The target is a domain of the bovine cation-independent mannose-6-phosphate receptor (UniProt P08169).

Target sequence: LLCGVSDGKQRFDLSALARHSELEQNWEAVDGSQREAEKKHFFINICHRVLQTGQARGCPEDAAVCAVDKNGSKNLGRFISSPTREKGNIQLSYSDGDECGGGQKIITNITLMCKPGDLESAPVLTTSRADGCFYEFEWRTAAACVL

Starting antibody Fv, numbered sequentially along each chain: VH: QVQLVQSGAEVKKPGASVKVSCKAFGYTFTEYTMHWVRQAPGQGLEWVGWILPNIGGTKYAQKFQGRVTMTRDTSISTAYMELSRLRSDDTAVYYCAREPWGAYGFFDSWGQGTMVTVSS VL: DIQMTQSPSSVSASVGDRVTIACQASNVIANWLNWYQQRPGKAPQLLIYAASSLQSGVPSRFSGSGSGTDFTLTINSLQPEDFATYYCQQAWVIPFTFGGGTKLEIK

Here is the predicted structure of the unmutated complex.
């Protein structure tokens, strides 16, 4: 597996976003559409499983995205595919998450968009499908810029 | 107010099993994680595992994996811990303790403890 | 697993003294460090959470400090009811782990 993508002329490397040690923290997003007590927290890593620390301590060991709420944690997808180019952006598709009904497993897509000079941004939840089987995040970051 | 009341002391022989209960009062049982922590005589505290009462999900410390089963009955606000294939070094006081959601993993209420003695 | 090392393992002190108890984690745990008091024959009771936040109902003579790996519980002006065993606990990763305890005895 690679943490980058090349389209023959341009090269991209997302490894600056990867979190590998407990001195670091997972990236986080919150579904702000719910009451505070019902809010779902998302812990996200790039090209690596979520660090099982703090409120993510109960996350499945192999999750690359983990949703946590008062009912526990769910695997929203694993890092088992390399990033791809998608409409001028970089897409990271995490698949083979927890069962979500009808024999389906949860998939999460992260679309990373170049924003020069900004490594302090955060992913933003843009899609949470009603059946619980698909999640989408967008992330504007310098890490998504061409090398 | 918040109270956790545990079942009484048990004396068991090696190889047996024990099941300890913990009944919750004064709060919504399914909104807090329930933990089990044990303390051998004269020793410190050792985390055994947790159960999420709402969905029944569990996590166990590796040394207990395969020997411990945590369950609950939400209709009576009661958590259970069963430890099998008991050994003399399982002799300890077993506590249930609750953890508030969204906080720093602290145990803000503890049961009174259940002494489990394993002797041949 | 993260090992929690407490020191000293015991301390003798008089009513009115100031006592400091140290707790060190084998790896970084941010501020996910909690302190408990256990009187003989009783369950532990929460004193301090998140390294420095005082639990409701706990006297202000108790305080906690630290972050990362090194943490301190301080008891100012000891009272007779403070003679007990104190445990730190990390909650950053599972398994949750406790320090070995510090027994505070009357001199």
């Amino acid at each position: 597996l690679l943490c980058g993508v090349s389209d023959g002329k341009q090269r991209f490397d997302l490894s600056a976003l990867a979190r590998h040690s407990e001195l670091e923290q997972n990236w986080e997003a919150v579904d702000g559409s719910q009451r505070e007590a019902e809010k779902k927290h998302f812990f996200i890593n790039i090209c690596h499983r979520v660090l099982q620390t703090g409120q993510a301590r109960g996350c499945p060991e192999d999750a690359a995205v983990c949703a946590v709420d008062k009912n526990g944690s769910k695997n929203l997808g694993r890092f088992i595919s390399s990033p791809t180019r998608e409409k001028g952006n970089i897409q990271l598709s995490y698949s083979d998450g927890d069962e979500c009904g009808g024999g389906q497993k949860i998939i999460t897509n992260i679309t990373l968009m170049c924003k020069p000079g900004d490594l302090e941004s955060a992913p933003v939840l843009t899609t949470s499908r009603a059946d619980g089987c698909f999640y989408e995040f967008e992330w504007r970051t310098a890490a998504a810029c061409v090398l | 107010q918040v109270q956790l009341v545990q079942s009484g002391a048990e004396v068991k022989k090696p190889g047996a099993s024990v099941k300890v209960s913990c009944k919750a009062f004064g709060y919504t049982f399914t909104e807090y994680t329930m933990h089990w922590v044990r303390q051998a005589p004269g020793q410190g505290l050792e985390w055994v595992g947790w159960i999420l009462p709402n969905i029944g999900g569990t996590k166990y410390a590796q040394k207990f994996q395969g020997r411990v089963t945590m369950t609950r009955d939400t209709s009576i606000s009661t958590a259970y811990m069963e430890l099998s294939r008991l050994r003399s070094d399982d002799t300890a006081v077993y506590y249930c303790a609750r953890e508030p959601w969204g906080a720093y993993g602290f145990f803000d209420s503890w049961g009174q403890g259940t002494m489990v003695t394993v002797s041949s | 697993d993260i090992q929690m090392t407490q020191s000293p393992s015991s301390v003798s002190a008089s009513v009115g003294d100031r006592v400091t108890i140290a707790c060190q984690a084998s790896n970084v745990i941010a501020n996910w460090l909690n302190w408990y008091q256990q009187r003989p024959g009783k369950a532990p009771q929460l004193l301090i959470y998140a390294a420095s936040s005082l639990q409701s109902g706990v006297p202000s003579r108790f305080s906690g400090s630290g972050s990362g790996t090194d943490f301190t519980l301080t008891i100012n002006s000891l009272q007779p009811e403070d003679f007990a065993t104190y445990y730190c606990q990390q909650a950053w990763v599972i398994p949750f782990t406790f320090g070995g305890g510090t027994k505070l005895e009357i001199k």

All structures and outcomes here are computed rather than measured, with each effect judged by comparing predicted interfaces.

## Round 1: CDR-H3 and CDR-L1

With VH A103->S and VL V28->Y, the design ranks better than the start and becomes the parent. The VL valine packs against target L23 alone, whereas the larger tyrosine also covers E22. The VH serine, like the alanine, only grazes target Q55, though it now approaches R57 too. The wider packing is a plausible source of the gain, but neither substitution is tested alone.

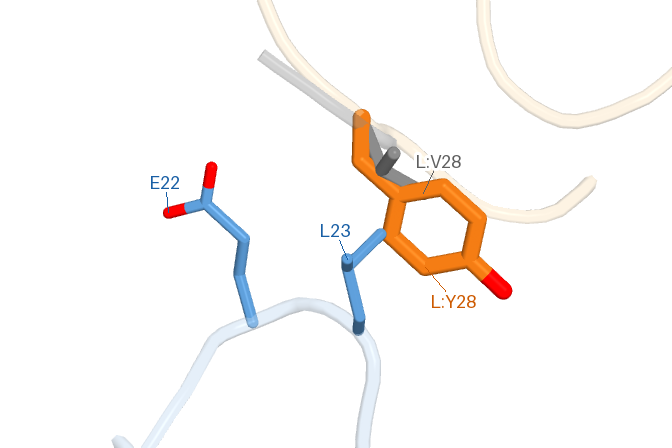
VL V28->Y beside target E22 and L23, with the old side chain gray, the new one orange and target residues blue. In every panel, a dashed line is a polar contact in that particular model; only those that persist from model to model count as bonds in the text.

## Round 2: VH 54, VL 30 and VL 93

VH N54->T, VL A30->D and VL V93->A leave predicted affinity about the same, so the parent stays. The threonine keeps the hydrogen bond to target N71 and adds some packing there. The aspartate merely brushes target Q25, and VL 93 is marginal with either side chain.

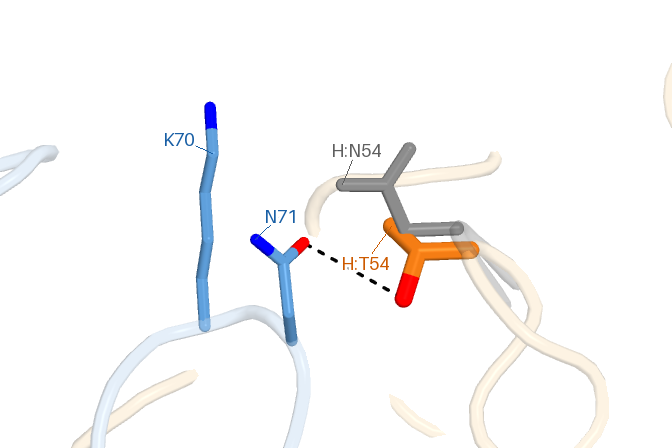
VH N54->T with target K70 and N71.

## Round 3: VL 32, 91 and 92

The combination of VL W32->D, A91->Y and W92->N ranks far worse and is dropped. In the parent, VL W32 lies against target G54 and Q55, while VL W92 covers T53 and G54 and forms a backbone hydrogen bond with G54. The variant cannot be placed reliably, so its contacts are unknown. Stripping the rings from this target loop is probably costly, though a bulky tyrosine near target R57 could also interfere.

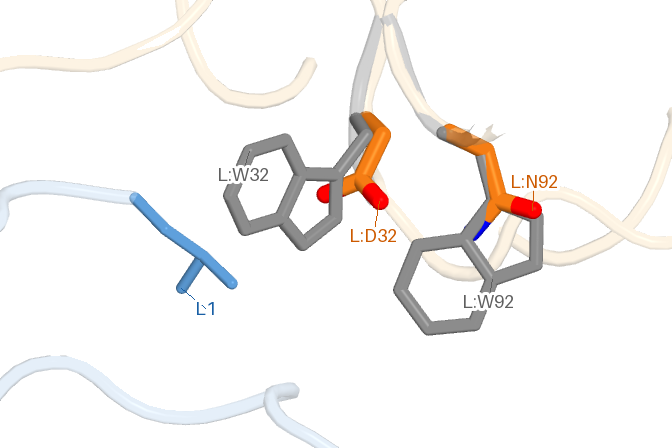
VL W92->N and W32->D, with the parent overlaid on the new pose and target residue L1 drawn.

## Round 4: VH 99 and VL 28

Predicted affinity decreases sharply with VH E99->D and VL Y28->V, and the parent is kept. VH E99 forms a salt bridge with target R57 in the parent, but the variant has no dependable pose to compare. Since the starting design docks with valine at VL 28, suspicion falls on the aspartate. It keeps the charge but is a methylene shorter, perhaps too short to reach the arginine.

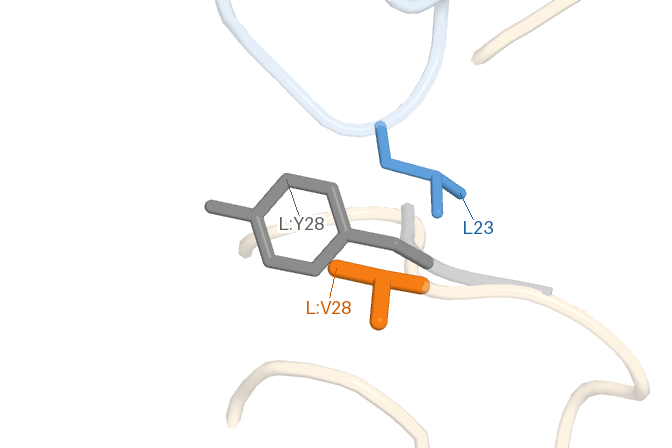
VL Y28->V and target L23, with the parent superposed on the new pose.

## Round 5: CDR-H2 and CDR-L1

A variant carrying VH L52->N, VH K59->R and VL A30->Q outperforms the parent in silico and replaces it. Where the leucine only skims target N71 and G72, the asparagine packs against N71 and hydrogen-bonds to the K70 backbone, which VH N54 now bonds to as well. The arginine turns a glancing contact with target G58 into a hydrogen bond to its backbone, while the glutamine hardly reaches target Q25. Exposed loop backbone offers polar partners, which may be why this set works.

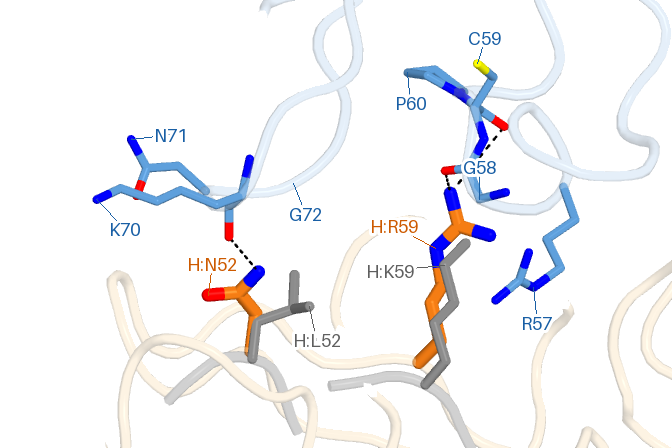
VH K59->R and L52->N with target R57 to P60 and K70 to G72.

## Round 6: VH 101

On its own, VH W101->Q ranks far lower and is not kept. The tryptophan rests on target D69 and K70 and hydrogen-bonds to the D69 backbone, whereas glutamine makes only faint contact with K70 and N71. VH N52 and N54 also lose their bonds to the target K70 backbone. The broad indole therefore seems both to supply packing and to hold this target loop in register with CDR-H2.

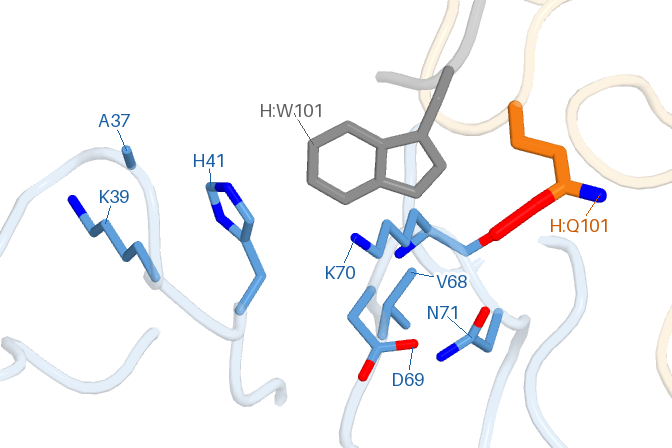
VH W101->Q amid target residues including H41, V68, D69, K70 and N71.

## Round 7: VL 96

VL F96->Y increases predicted affinity and is carried forward. Phenylalanine already packs against target R57, and tyrosine preserves that contact while adding a hydrogen bond to the same residue. VL W32 now touches the arginine too, although VH I55 loses its packing on target N71. The likely benefit is a hydroxyl that engages the arginine without sacrificing the ring.

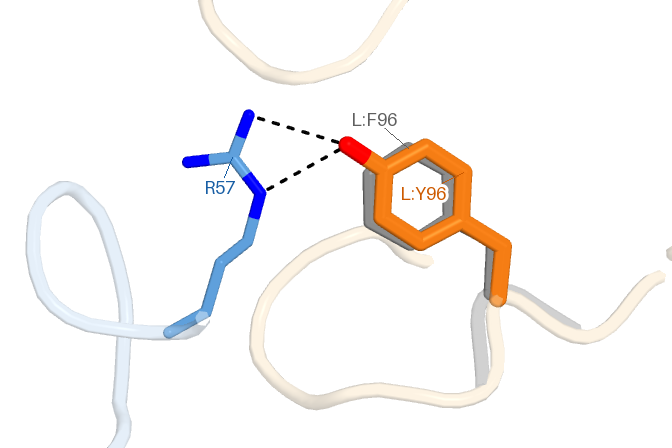
VL F96->Y beside target R57.

## Round 8: VH 52 and VL 32

Together, VH N52->T and VL W32->E underperform badly in silico, leaving the parent in place. They remove an asparagine that bonds to the target K70 backbone and a ring that covers target G54, Q55 and R57. No trustworthy pose emerges. As in round 3, an acid replaces VL W32, but again it is not the only change.

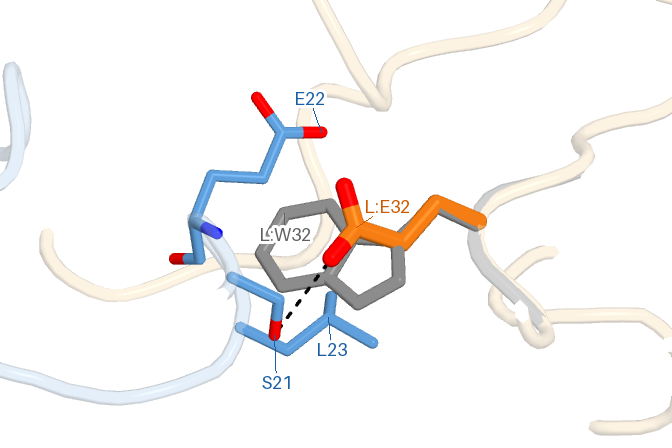
VL W32->E with target S21, E22 and L23, the parent laid over the new pose.

## Round 9: VH 52, VH 101 and VL 96

VH N52->Y, VH W101->K and VL Y96->D rank far worse as a set and are discarded. The new tyrosine packs against target N71 and G72 but gives up the bond to the K70 backbone. The lysine engages target K70 while leaving D69 uncovered. The aspartate, despite its complementary charge, scarcely contacts target R57. The result fits rounds 6 and 7, which suggest that VH 101 and VL 96 benefit from large rings.

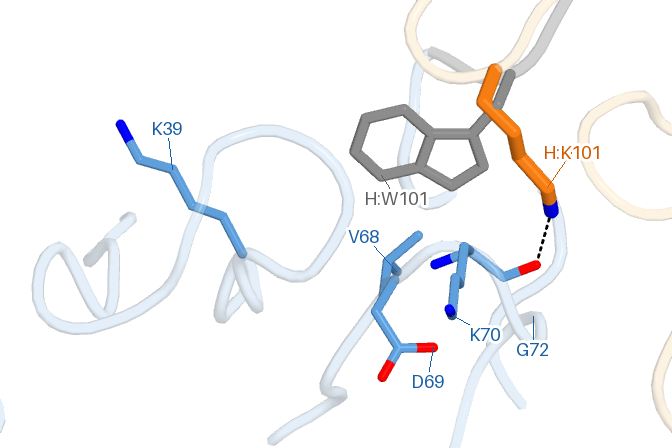
VH W101->K with target K39, V68, D69, K70 and G72.

## Round 10: VL 32, 91 and 94

With VL W32->S, A91->D and I94->T, predicted affinity decreases steeply, and the parent stands. All of these positions border target R57 in the parent: the tryptophan and isoleucine pack against it, and the alanine just reaches it. Small polar replacements may dismantle that enclosure, although the modelled pose is too uncertain to show it.

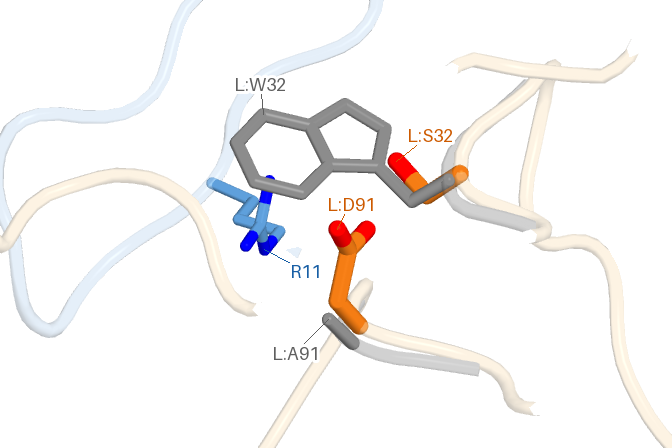
VL W32->S and A91->D with target R11, the parent overlaid on the new pose.

## Round 11: VH 55, VH 102 and VL 32

The design with VH I55->K, VH G102->Y and VL W32->Y ranks higher and becomes the parent. Glycine at VH 102 offers only a backbone hydrogen bond to target Q55. Tyrosine there packs against Q55 and the target strand residues H41 and F43, and hydrogen-bonds to H41. Next door, VH W101 gains contact with target H41 and V68 but loses its bond to D69, and the new VH lysine packs against target N71.

At VL 32, tyrosine still covers target G54 and now hydrogen-bonds to the backbone and side chain of Q55. Tryptophan is thus replaceable here, perhaps so long as a ring remains. How the gain divides among the substitutions is unresolved.

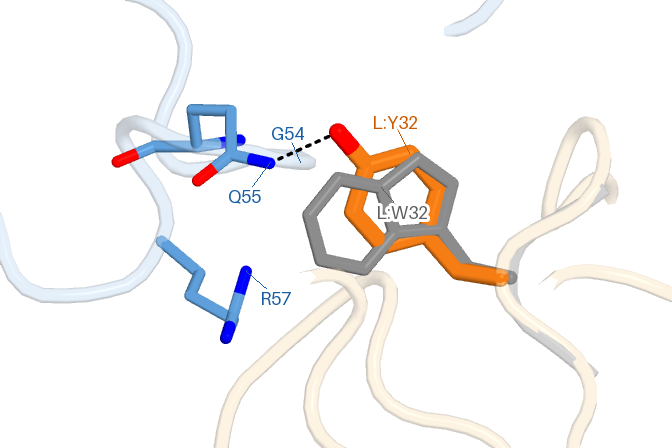
VL W32->Y with target G54, Q55 and R57.

## Round 12: VH 103

VH S103->H ranks lower, so serine is retained. Either residue uses its backbone to hydrogen-bond to target Q55 and R57. Contacts elsewhere shift both ways: VH N52 loses its bond to target K70, for example, while VH W101 regains its bond to D69. Histidine may be too bulky, but the contacts give no clear explanation.

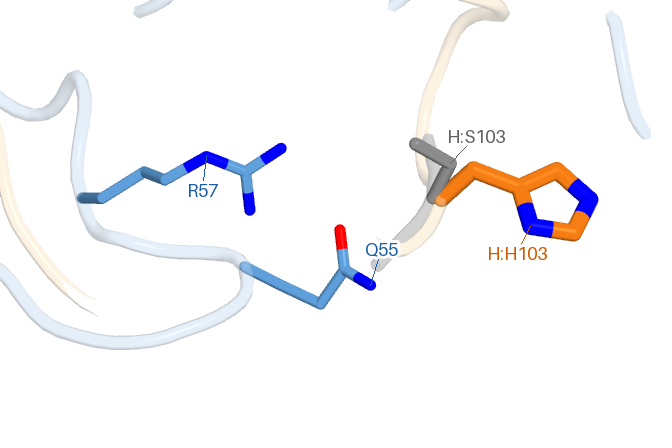
VH S103->H beside target Q55 and R57.

## Round 13: VH 102 and 103

Predicted affinity decreases with VH Y102->L and S103->L, and neither is adopted. Leucine at VH 102 still packs against target H41 and Q55, but lacks the hydrogen bond to H41 and the contact with F43. At VH 103, the backbone bond to target R57 survives while that to Q55 goes. Either the missing phenol or the added bulk at VH 103 could be responsible.

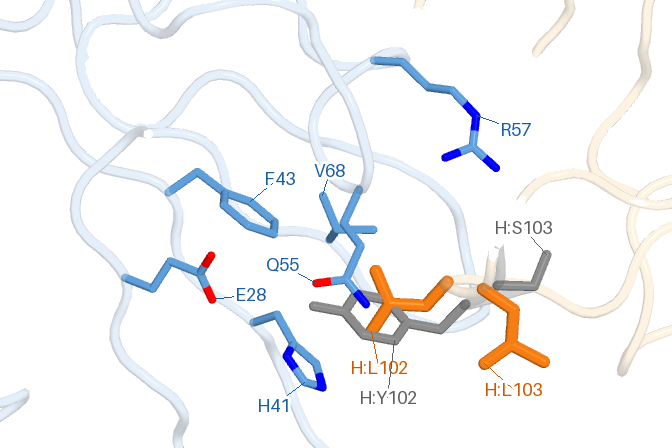
VH Y102->L and S103->L with target E28, H41, F43, Q55, R57 and V68.

## Round 14: VL 93

VL V93->T ranks about level with the parent, which is kept. These similarly shaped side chains both sit at the fringe of target Q52, T53 and R57. Together with round 2, this suggests that the position tolerates modest changes.

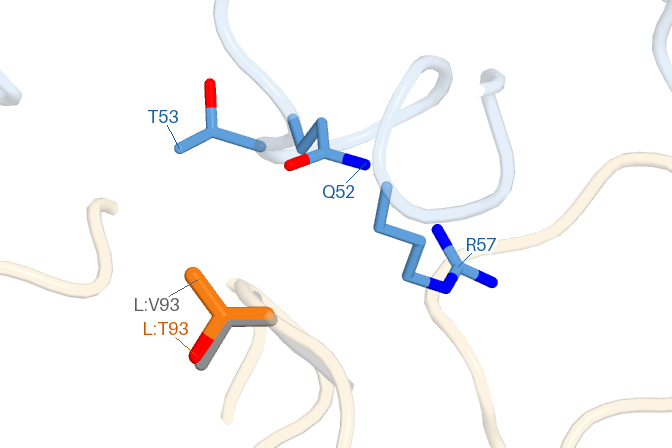
VL V93->T near target Q52, T53 and R57.

## What the predictions favor

The best design is the one from round 11, which also carries the substitutions of rounds 1, 5 and 7. It ranks far better than the start, and its interface is predicted with confidence.

Final sequence: VH: QVQLVQSGAEVKKPGASVKVSCKAFGYTFTEYTMHWVRQAPGQGLEWVGWINPNKGGTRYAQKFQGRVTMTRDTSISTAYMELSRLRSDDTAVYYCAREPWYSYGFFDSWGQGTMVTVSS VL: DIQMTQSPSSVSASVGDRVTIACQASNYIQNYLNWYQQRPGKAPQLLIYAASSLQSGVPSRFSGSGSGTDFTLTINSLQPEDFATYYCQQAWVIPYTFGGGTKLEIK

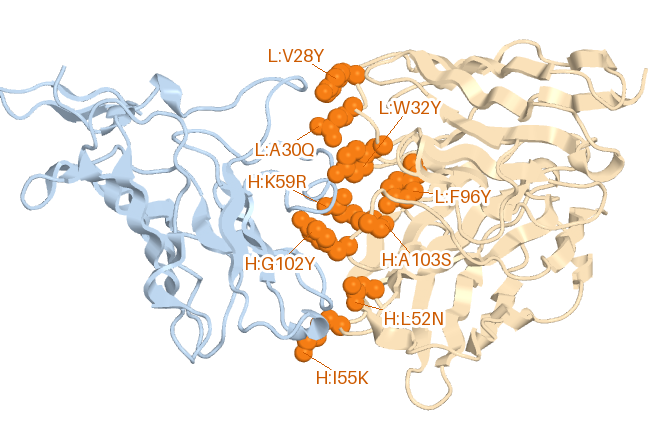
The whole final complex, with the target pale blue, the binder pale orange and side chains that differ from the start as orange spheres.

The predictions favor a binder that surrounds target R57, with a glutamate at VH 99 for the salt bridge, a tyrosine at VL 96 for packing and hydrogen bonding, and VL I94 alongside. They favor aromatic cover for the adjoining target T53 to Q55, supplied by VL W92 and Y32, with VL Y28 over target E22 and L23.

Against target V68 to K70, tryptophan at VH 101 has the clearest individual support. The best design pairs it with a tyrosine at VH 102 that reaches target H41 and F43, and with polar side chains at VH 52, 54 and 59 that bond to target backbone, though these are only tested in combinations.

VH 103 appears best kept small, while VL 30 and 93 seem more forgiving. The changes to avoid, on these predictions, are replacing interface rings with nonaromatic side chains, even ones of attractive charge, and probably shortening VH E99.